Scientist: How does a small helical binder grip a surface where exposed hydrophobic side chains lie among arginines and lysines? That is the problem posed by this HTH hxlR-type domain-containing protein from Agromyces.

The target sequence is: MPQPNAHSATAAAATDSAAAATASDSAATVSAAAATASSSEEARDVLAPDCPSRVVFERIGERWTMFVLLALERGGTLRFGELRERVGRVTPKVLTETLRALEADGLIVRRAFRDSPPRVEYSLTELGISLLDPIRAMREWAEAHVPEVLAARDRAAAPEHEQPRTPAVRN

The starting 84-residue minibinder is: DEPIVRAMEQAVRNDDMVMLYDLGEEIVKREARARLVRAYLRALERARDGELADEIAKDFATEYLKIAKDPKVRALLERVRDSN

Folding the sequences together gives this model.
Amino acid sequence: MPQPNAHSATAAAATDSAAAATASDSAATVSAAAATASSSEEARDVLAPDCPSRVVFERIGERWTMFVLLALERGGTLRFGELRERVGRVTPKVLTETLRALEADGLIVRRAFRDSPPRVEYSLTELGISLLDPIRAMREWAEAHVPEVLAARDRAAAPEHEQPRTPAVRN
Amino acid sequence: DEPIVRAMEQAVRNDDMVMLYDLGEEIVKREARARLVRAYLRALERARDGELADEIAKDFATEYLKIAKDPKVRALLERVRDSN
């Protein structure tokens, strides 16, 4: 079996090294980002309570942020009602709060158009566009692994000795 | 009252649904009387997206009914909440 070094990284280490390479690649990616930081690396650790980047990370973690940004990626410039239709299942209150927060963080811009008819529309800023790269990676992971995640949920909900049944007891 | 009515008119003119929603929250916060409540509901009726405006009106009525005391205001809000 070839050693998993530079000249044999492709074939001989595929099974074990793929798992290790994936974990190492993820750790290396995080480490590389940290290594490009200045001497204030602790200030850039999102897990540190006073890290300035926490504001951005908390925004990304809000449920509706990803959906709004993805809707604007596809639609370009959208009115409130169009955004709500594309995002789906969001109340006017939650969408309003989300749009205000995204605008305040400079990720979207709200513009009034004086053309016929006059209207207010939303679009991504350059900063908002740059946030789509990590968001698309998360979407791609989710889309690729939905069957596995749902199967795990079904196993966790099933009785240990029986196949899944109607959930009358679990209502 | 006049500045908030002008803001309603501008929001309708611009199809500014965020502003229309925010104005409803301000009306609840002020505990506005029936005249201003009616003005708000009429502004929503003039919005371009009637279905969205109806939803905003019902949200507004639901929230204001939690604290509204004036029987005229309550009657207005109940009709809106209960409409189809």

Colleague: It has to cover greasy patches without stranding the charges beside them. All structures and binding outcomes here are computed, not measured.

Scientist: The first trial makes D16A, M17F and E55M. Binder D16 pairs with target R110 and touches V120, M17 rests on target F80, and E55 pairs with target R84. Could these substitutions boost binding?

Colleague: No, predicted binding falls sharply, and no reliable complex emerges. Removing two salt bridges plausibly hurts, though the new ring may contribute.

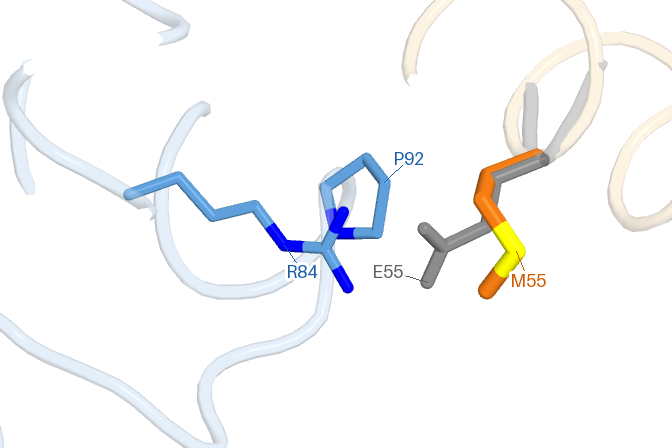
E55M is overlaid on the earlier pose near target R84 and P92, with the old side chain gray, the new one orange and target residues blue. Each close-up shows one of several predicted models, with close polar atoms joined by dashes; the text counts only contacts that most of the models share.

Scientist: From the start again, take N14F and E55Q. Binder N14 makes a backbone hydrogen bond to target V120, and E55 bridges to R84. How would you categorise the pair?

Colleague: Affinity-enhancing, as predicted, so it becomes the incumbent, the design that later trials build on and face. F14 keeps the backbone bond and lies against target A112, F113, R114, P118 and R119. Q55 hydrogen-bonds to R84 and touches P92. The ring probably buries surface that asparagine leaves open, but neither substitution is tested alone.

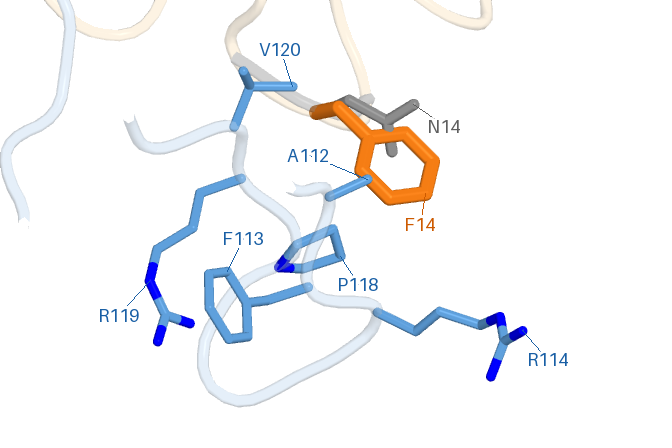
N14F is shown beside target A112, F113, R114, P118, R119 and V120.

Scientist: Next come D16S, R48Q and L52F. Binder D16 holds target R110, R48 touches P117 and bonds to the P118 backbone, and L52 contacts F80, R84 and P92. Stronger or weaker?

Colleague: Much weaker in the prediction, with no dependable placement. Serine cannot supply aspartate's charge, which is one possible cause among three.

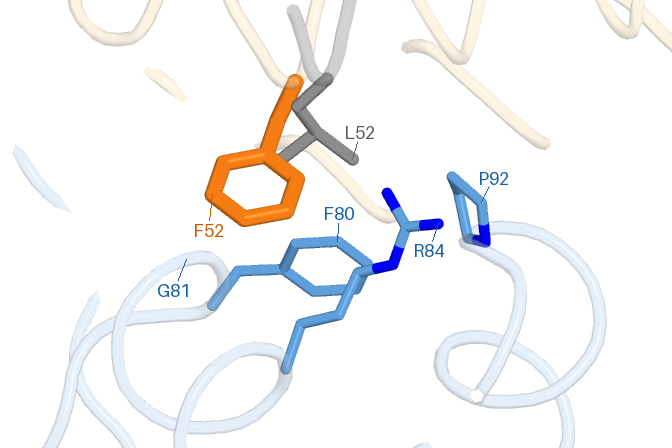
L52F is shown with target F80, G81, R84 and P92.

Scientist: Could F14T, L52V and D59Y improve binding? Binder F14 covers the target patch around F113, L52 meets F80, R84 and P92, and D59 grazes P92 and K93.

Colleague: No, it likely drops steeply, and the docking becomes uncertain. Threonine and valine may be too small to cover the same surfaces.

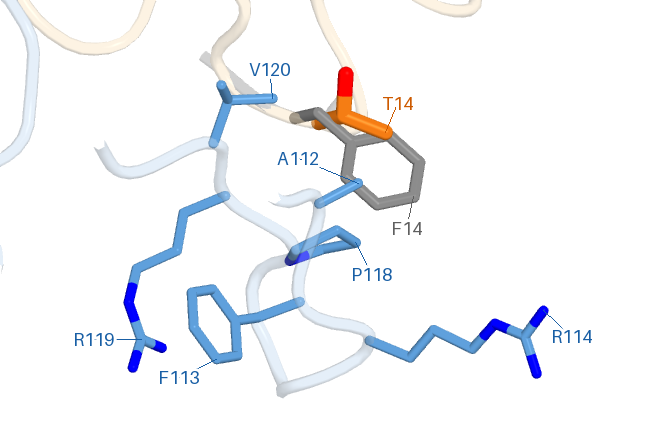
F14T is shown against the target patch around F113 and P118.

Scientist: How do you classify Q10E, F14N and D59E? Binder Q10 has no lasting contact, F14 fills its patch, and D59 only brushes the target.

Colleague: Strongly affinity-reducing, by prediction. E10 stays unengaged, while E59 reaches target P92 and the K93 backbone. N14 retains the backbone bond to V120 but none of the ring's packing, the likeliest source of the loss.

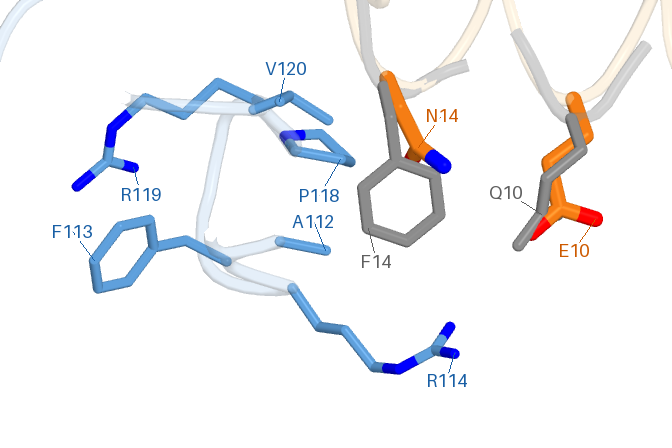
F14N and Q10E are shown with target residues including F113, P118 and V120.

Scientist: Now R13V, L52Y and Q55E. Binder R13 touches target P118, L52 lies on F80, R84 and P92, and Q55 meets the latter two. Stronger or weaker?

Colleague: Weaker, the prediction says. V13 still touches P118 and E55 regains its R84 salt bridge, but Y52 contacts G81 and R84, leaving F80 and P92. Perhaps tyrosine fits poorly in leucine's space.

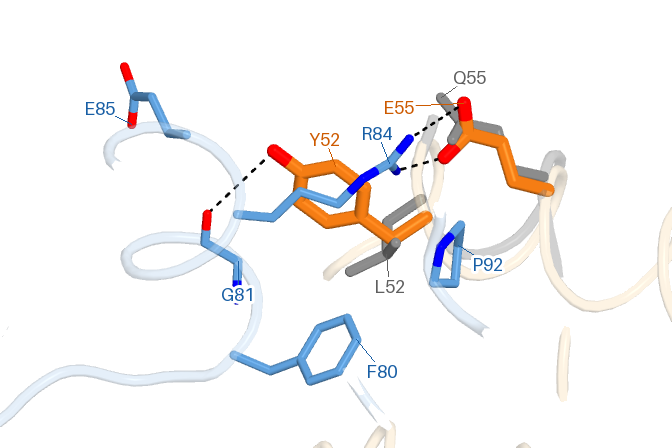
L52Y and Q55E are shown near target F80, G81, R84 and P92.

Scientist: Might V18Y with D59V raise affinity? Binder V18 sits on target F80 and T96, while D59 skims P92 and K93.

Colleague: No, it likely lowers it. Y18 adds target L99, R100, R110 and Y122, while V59 makes no steady contact and binder Q55 leaves P92. The wider reach brings no net benefit, and the contacts don't clearly say why.

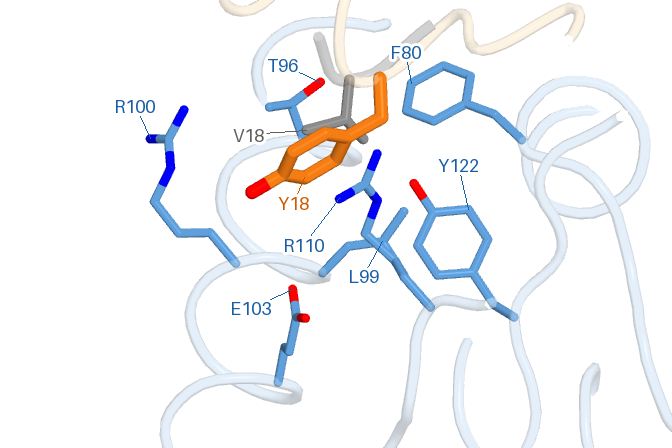
V18Y is shown among target F80, T96, L99, R100, R110 and Y122.

Scientist: Categorise F14I, D16G and D22E. Binder F14 covers the F113 patch, and D16 and D22 pair with target R110 and R100, respectively.

Colleague: Heavily affinity-reducing in the model, which finds no convincing arrangement. Isoleucine lacks the flat ring and glycine removes a carboxylate, so two contacts may fail together.

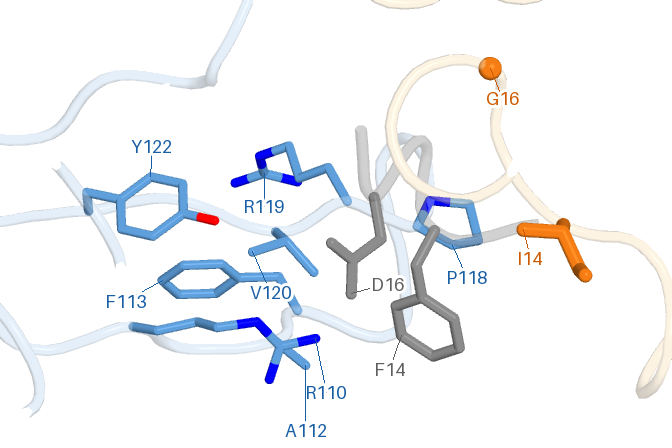
F14I and D16G are overlaid on the earlier pose near target R110, F113 and V120.

Scientist: What about F14N with R48K? Binder F14 has its broad packing, and R48 meets target P117 and P118. Stronger or weaker?

Colleague: Far weaker, as computed, without a trustworthy pose. Both returns to asparagine fare badly, which casts suspicion on losing the ring.

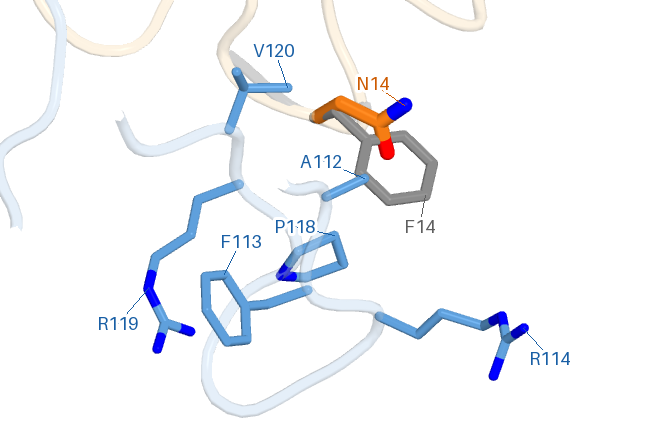
F14N is overlaid on the earlier pose beside target F113, R114 and P118.

Scientist: Could M17P and E25N strengthen binding? Binder M17 leans on target F80, and E25 forms a salt bridge with R100.

Colleague: Yes, they likely do, and this is the new incumbent. P17 keeps F80, while N25 disengages. Binder V18 gains target R100 and Y21 bonds to the K93 backbone, though Q55 loses its bond to R84. Proline suits a helix's first turn and may steady the binder's second helix, but that is an inference.

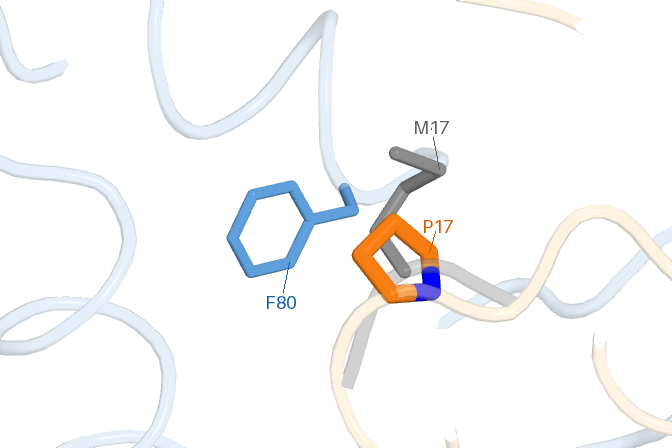
M17P is shown against target F80.

Scientist: Which category fits L52T with E78R? Binder L52 now touches target F80 and P92, and E78 has no stable contact.

Colleague: Affinity-reducing, according to the prediction. T52 keeps both contacts and hydrogen-bonds to R84, and R78 remains unengaged. However, binder Y21 loses P92 and its bond to the K93 backbone, which may outweigh the gain.

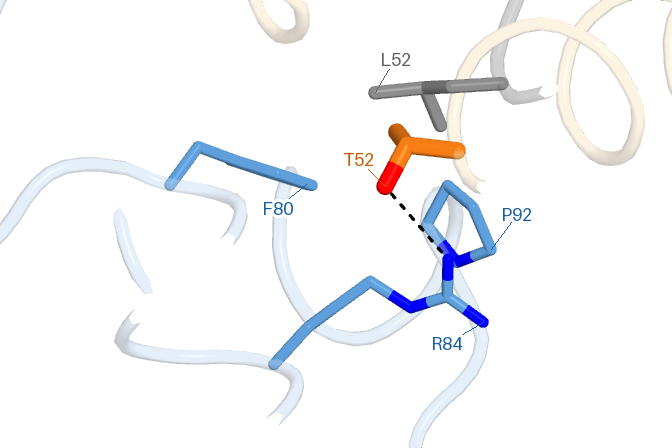
L52T is shown with target F80, R84 and P92.

Scientist: Consider R13M, P17M and V18P. Binder R13 touches target P118, P17 meets F80, and V18 spans F80, T96 and R100. Stronger or weaker?

Colleague: Predicted to be much weaker. M13 and M17 keep their partners, but P18 retains only F80, and binder Y21 again loses P92 and the K93 bond. Moving proline one step along may disturb how the helix sits.

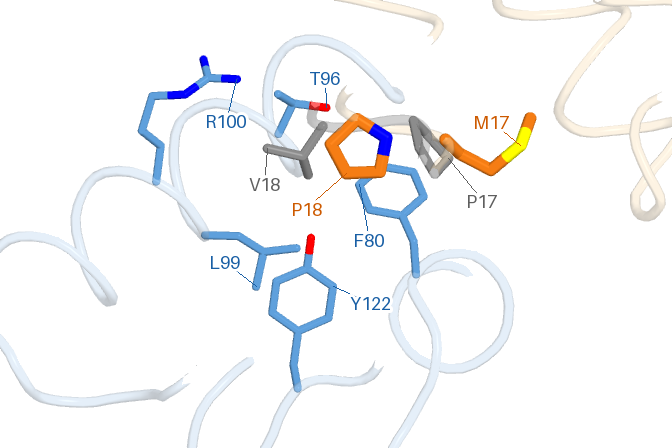
V18P and P17M are shown near target F80, T96 and R100.

Scientist: Could F14T, D15E and L52F help? Binder F14 occupies the F113 patch, D15 has no persistent partner, and L52 contacts target F80 and P92.

Colleague: No, expected binding falls a long way, and the binder's position is unresolved. Losing the ring at 14 and adding bulk at 52 are both plausible causes.

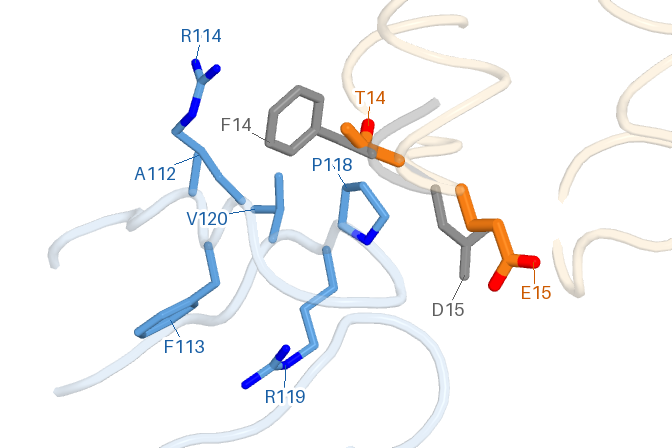
F14T and D15E are overlaid on the earlier pose near target F113, P118 and R119.

Scientist: Classify N25E, R48K and L52T. Binder N25 is unengaged, R48 meets target P117 and P118, and L52 rests on F80 and P92.

Colleague: Affinity-enhancing in the prediction, so all three enter the incumbent. E25 restores the salt bridge to R100, K48 makes no steady contact, and T52 bonds to R84 and touches P92. The polar links may compensate for lost packing. Yet L52T and R48K each appear in earlier setbacks, and an earlier gain removes E25, so context seems to matter.

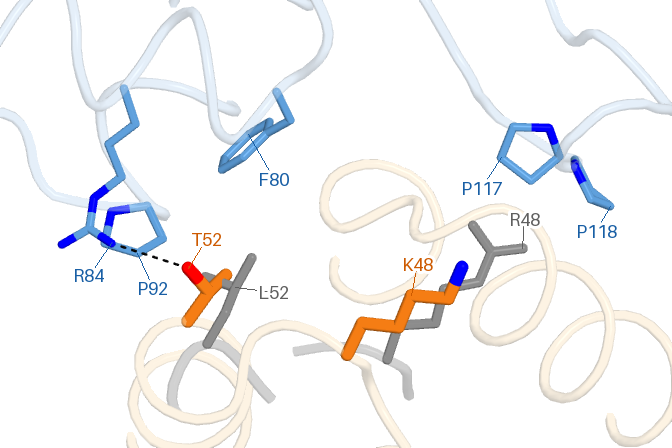
L52T and R48K are shown with target F80, R84, P92, P117 and P118.

Scientist: Then F14V, Q55Y and D59Q. Binder F14 packs across its patch, including V120, Q55 touches target P92, and D59 grazes K93. Stronger or weaker?

Colleague: Far weaker by computation, with no credible docking. Valine is hydrophobic but probably too small to replace the ring, though the other substitutions cloud the reading.

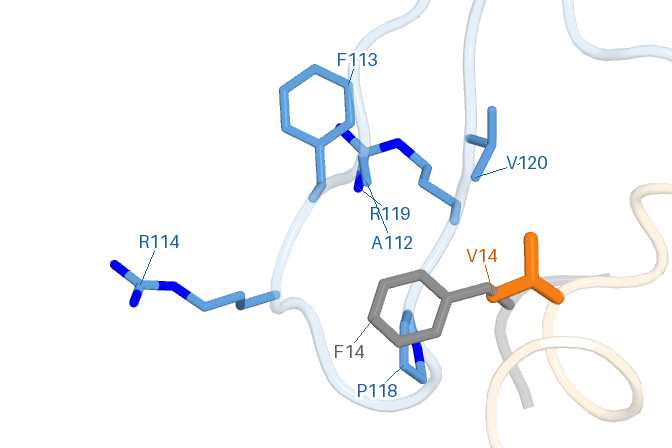
F14V is shown beside target A112, F113, P118 and V120.

Scientist: Could D15T and Q55M tighten binding? Binder D15 lacks a steady partner, and Q55 lies against target P92.

Colleague: No, they likely weaken it greatly, leaving the complex ill-defined. These modest contacts don't explain so large a drop.

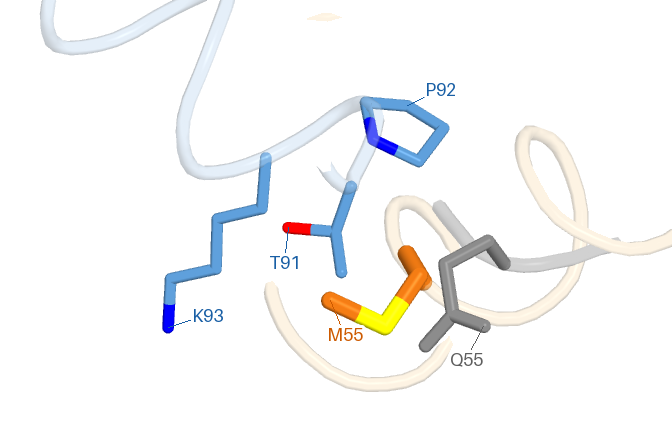
Q55M is shown near target T91, P92 and K93.

Scientist: Where would you place Y21V with T52Q? Binder Y21 covers target P92, K93 and T96 and bonds to the K93 backbone, while T52 engages R84 and P92.

Colleague: Strongly affinity-reducing, as modelled, and no pose is reliable. Valine has neither tyrosine's reach nor its hydroxyl, although the longer glutamine could also interfere.

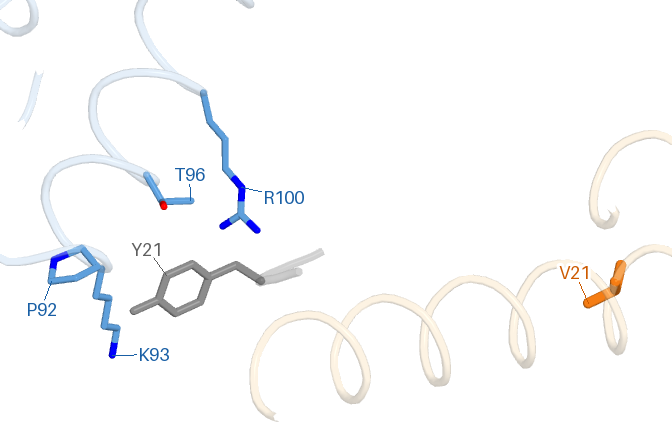
Y21V is overlaid on the earlier pose by target P92, K93, T96 and R100.

Scientist: Take D16E and D59R. Binder D16 pairs with target R110 and touches V120, and D59 brushes K93. Stronger or weaker?

Colleague: Much weaker in the prediction, with the placement in doubt. Glutamate keeps the charge but may be too long, and arginine may repel K93.

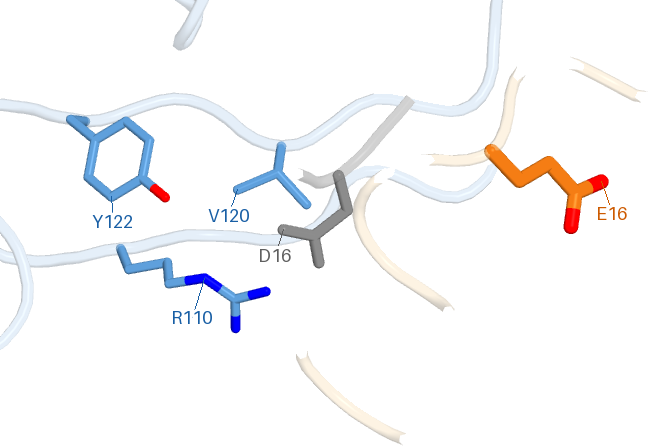
D16E is overlaid on the earlier pose near target R110, V120 and Y122.

Scientist: Which design is best overall?

Colleague: The incumbent carrying N14F, M17P, R48K, L52T and E55Q. It has a confidently modelled interface and is predicted to bind far better than the start.

Its sequence is: DEPIVRAMEQAVRFDDPVMLYDLGEEIVKREARARLVRAYLRALERAKDGETADQIAKDFATEYLKIAKDPKVRALLERVRDSN

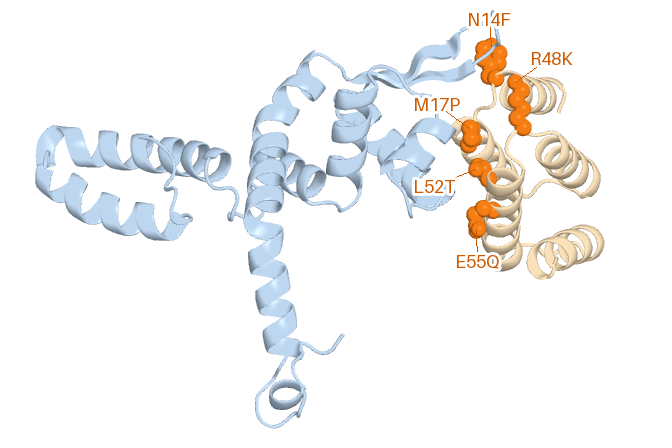
The final complex shows the target in pale blue, the binder in pale orange and side chains differing from the start as orange spheres.

Scientist: So what does this target want from a binder?

Colleague: The predictions favor an aromatic ring at binder position 14, against the target patch around F113 and P118, and tyrosine at 21, over P92, K93 and T96. Between them, compact P17 and V18 cover target F80. Acidic side chains meet the target's arginines: D16 with R110, D22 and E25 with R100, and E51 with R84. Beside target R84 and P92, polar T52 and Q55 serve well in this combination.

The predictions discourage smaller residues at 14 or 21, any tested replacement of D16, proline or tyrosine at 18, and aromatic bulk at 52. Since every trial combines substitutions, these preferences are inferred, with the most repeated support for keeping F14 and D16.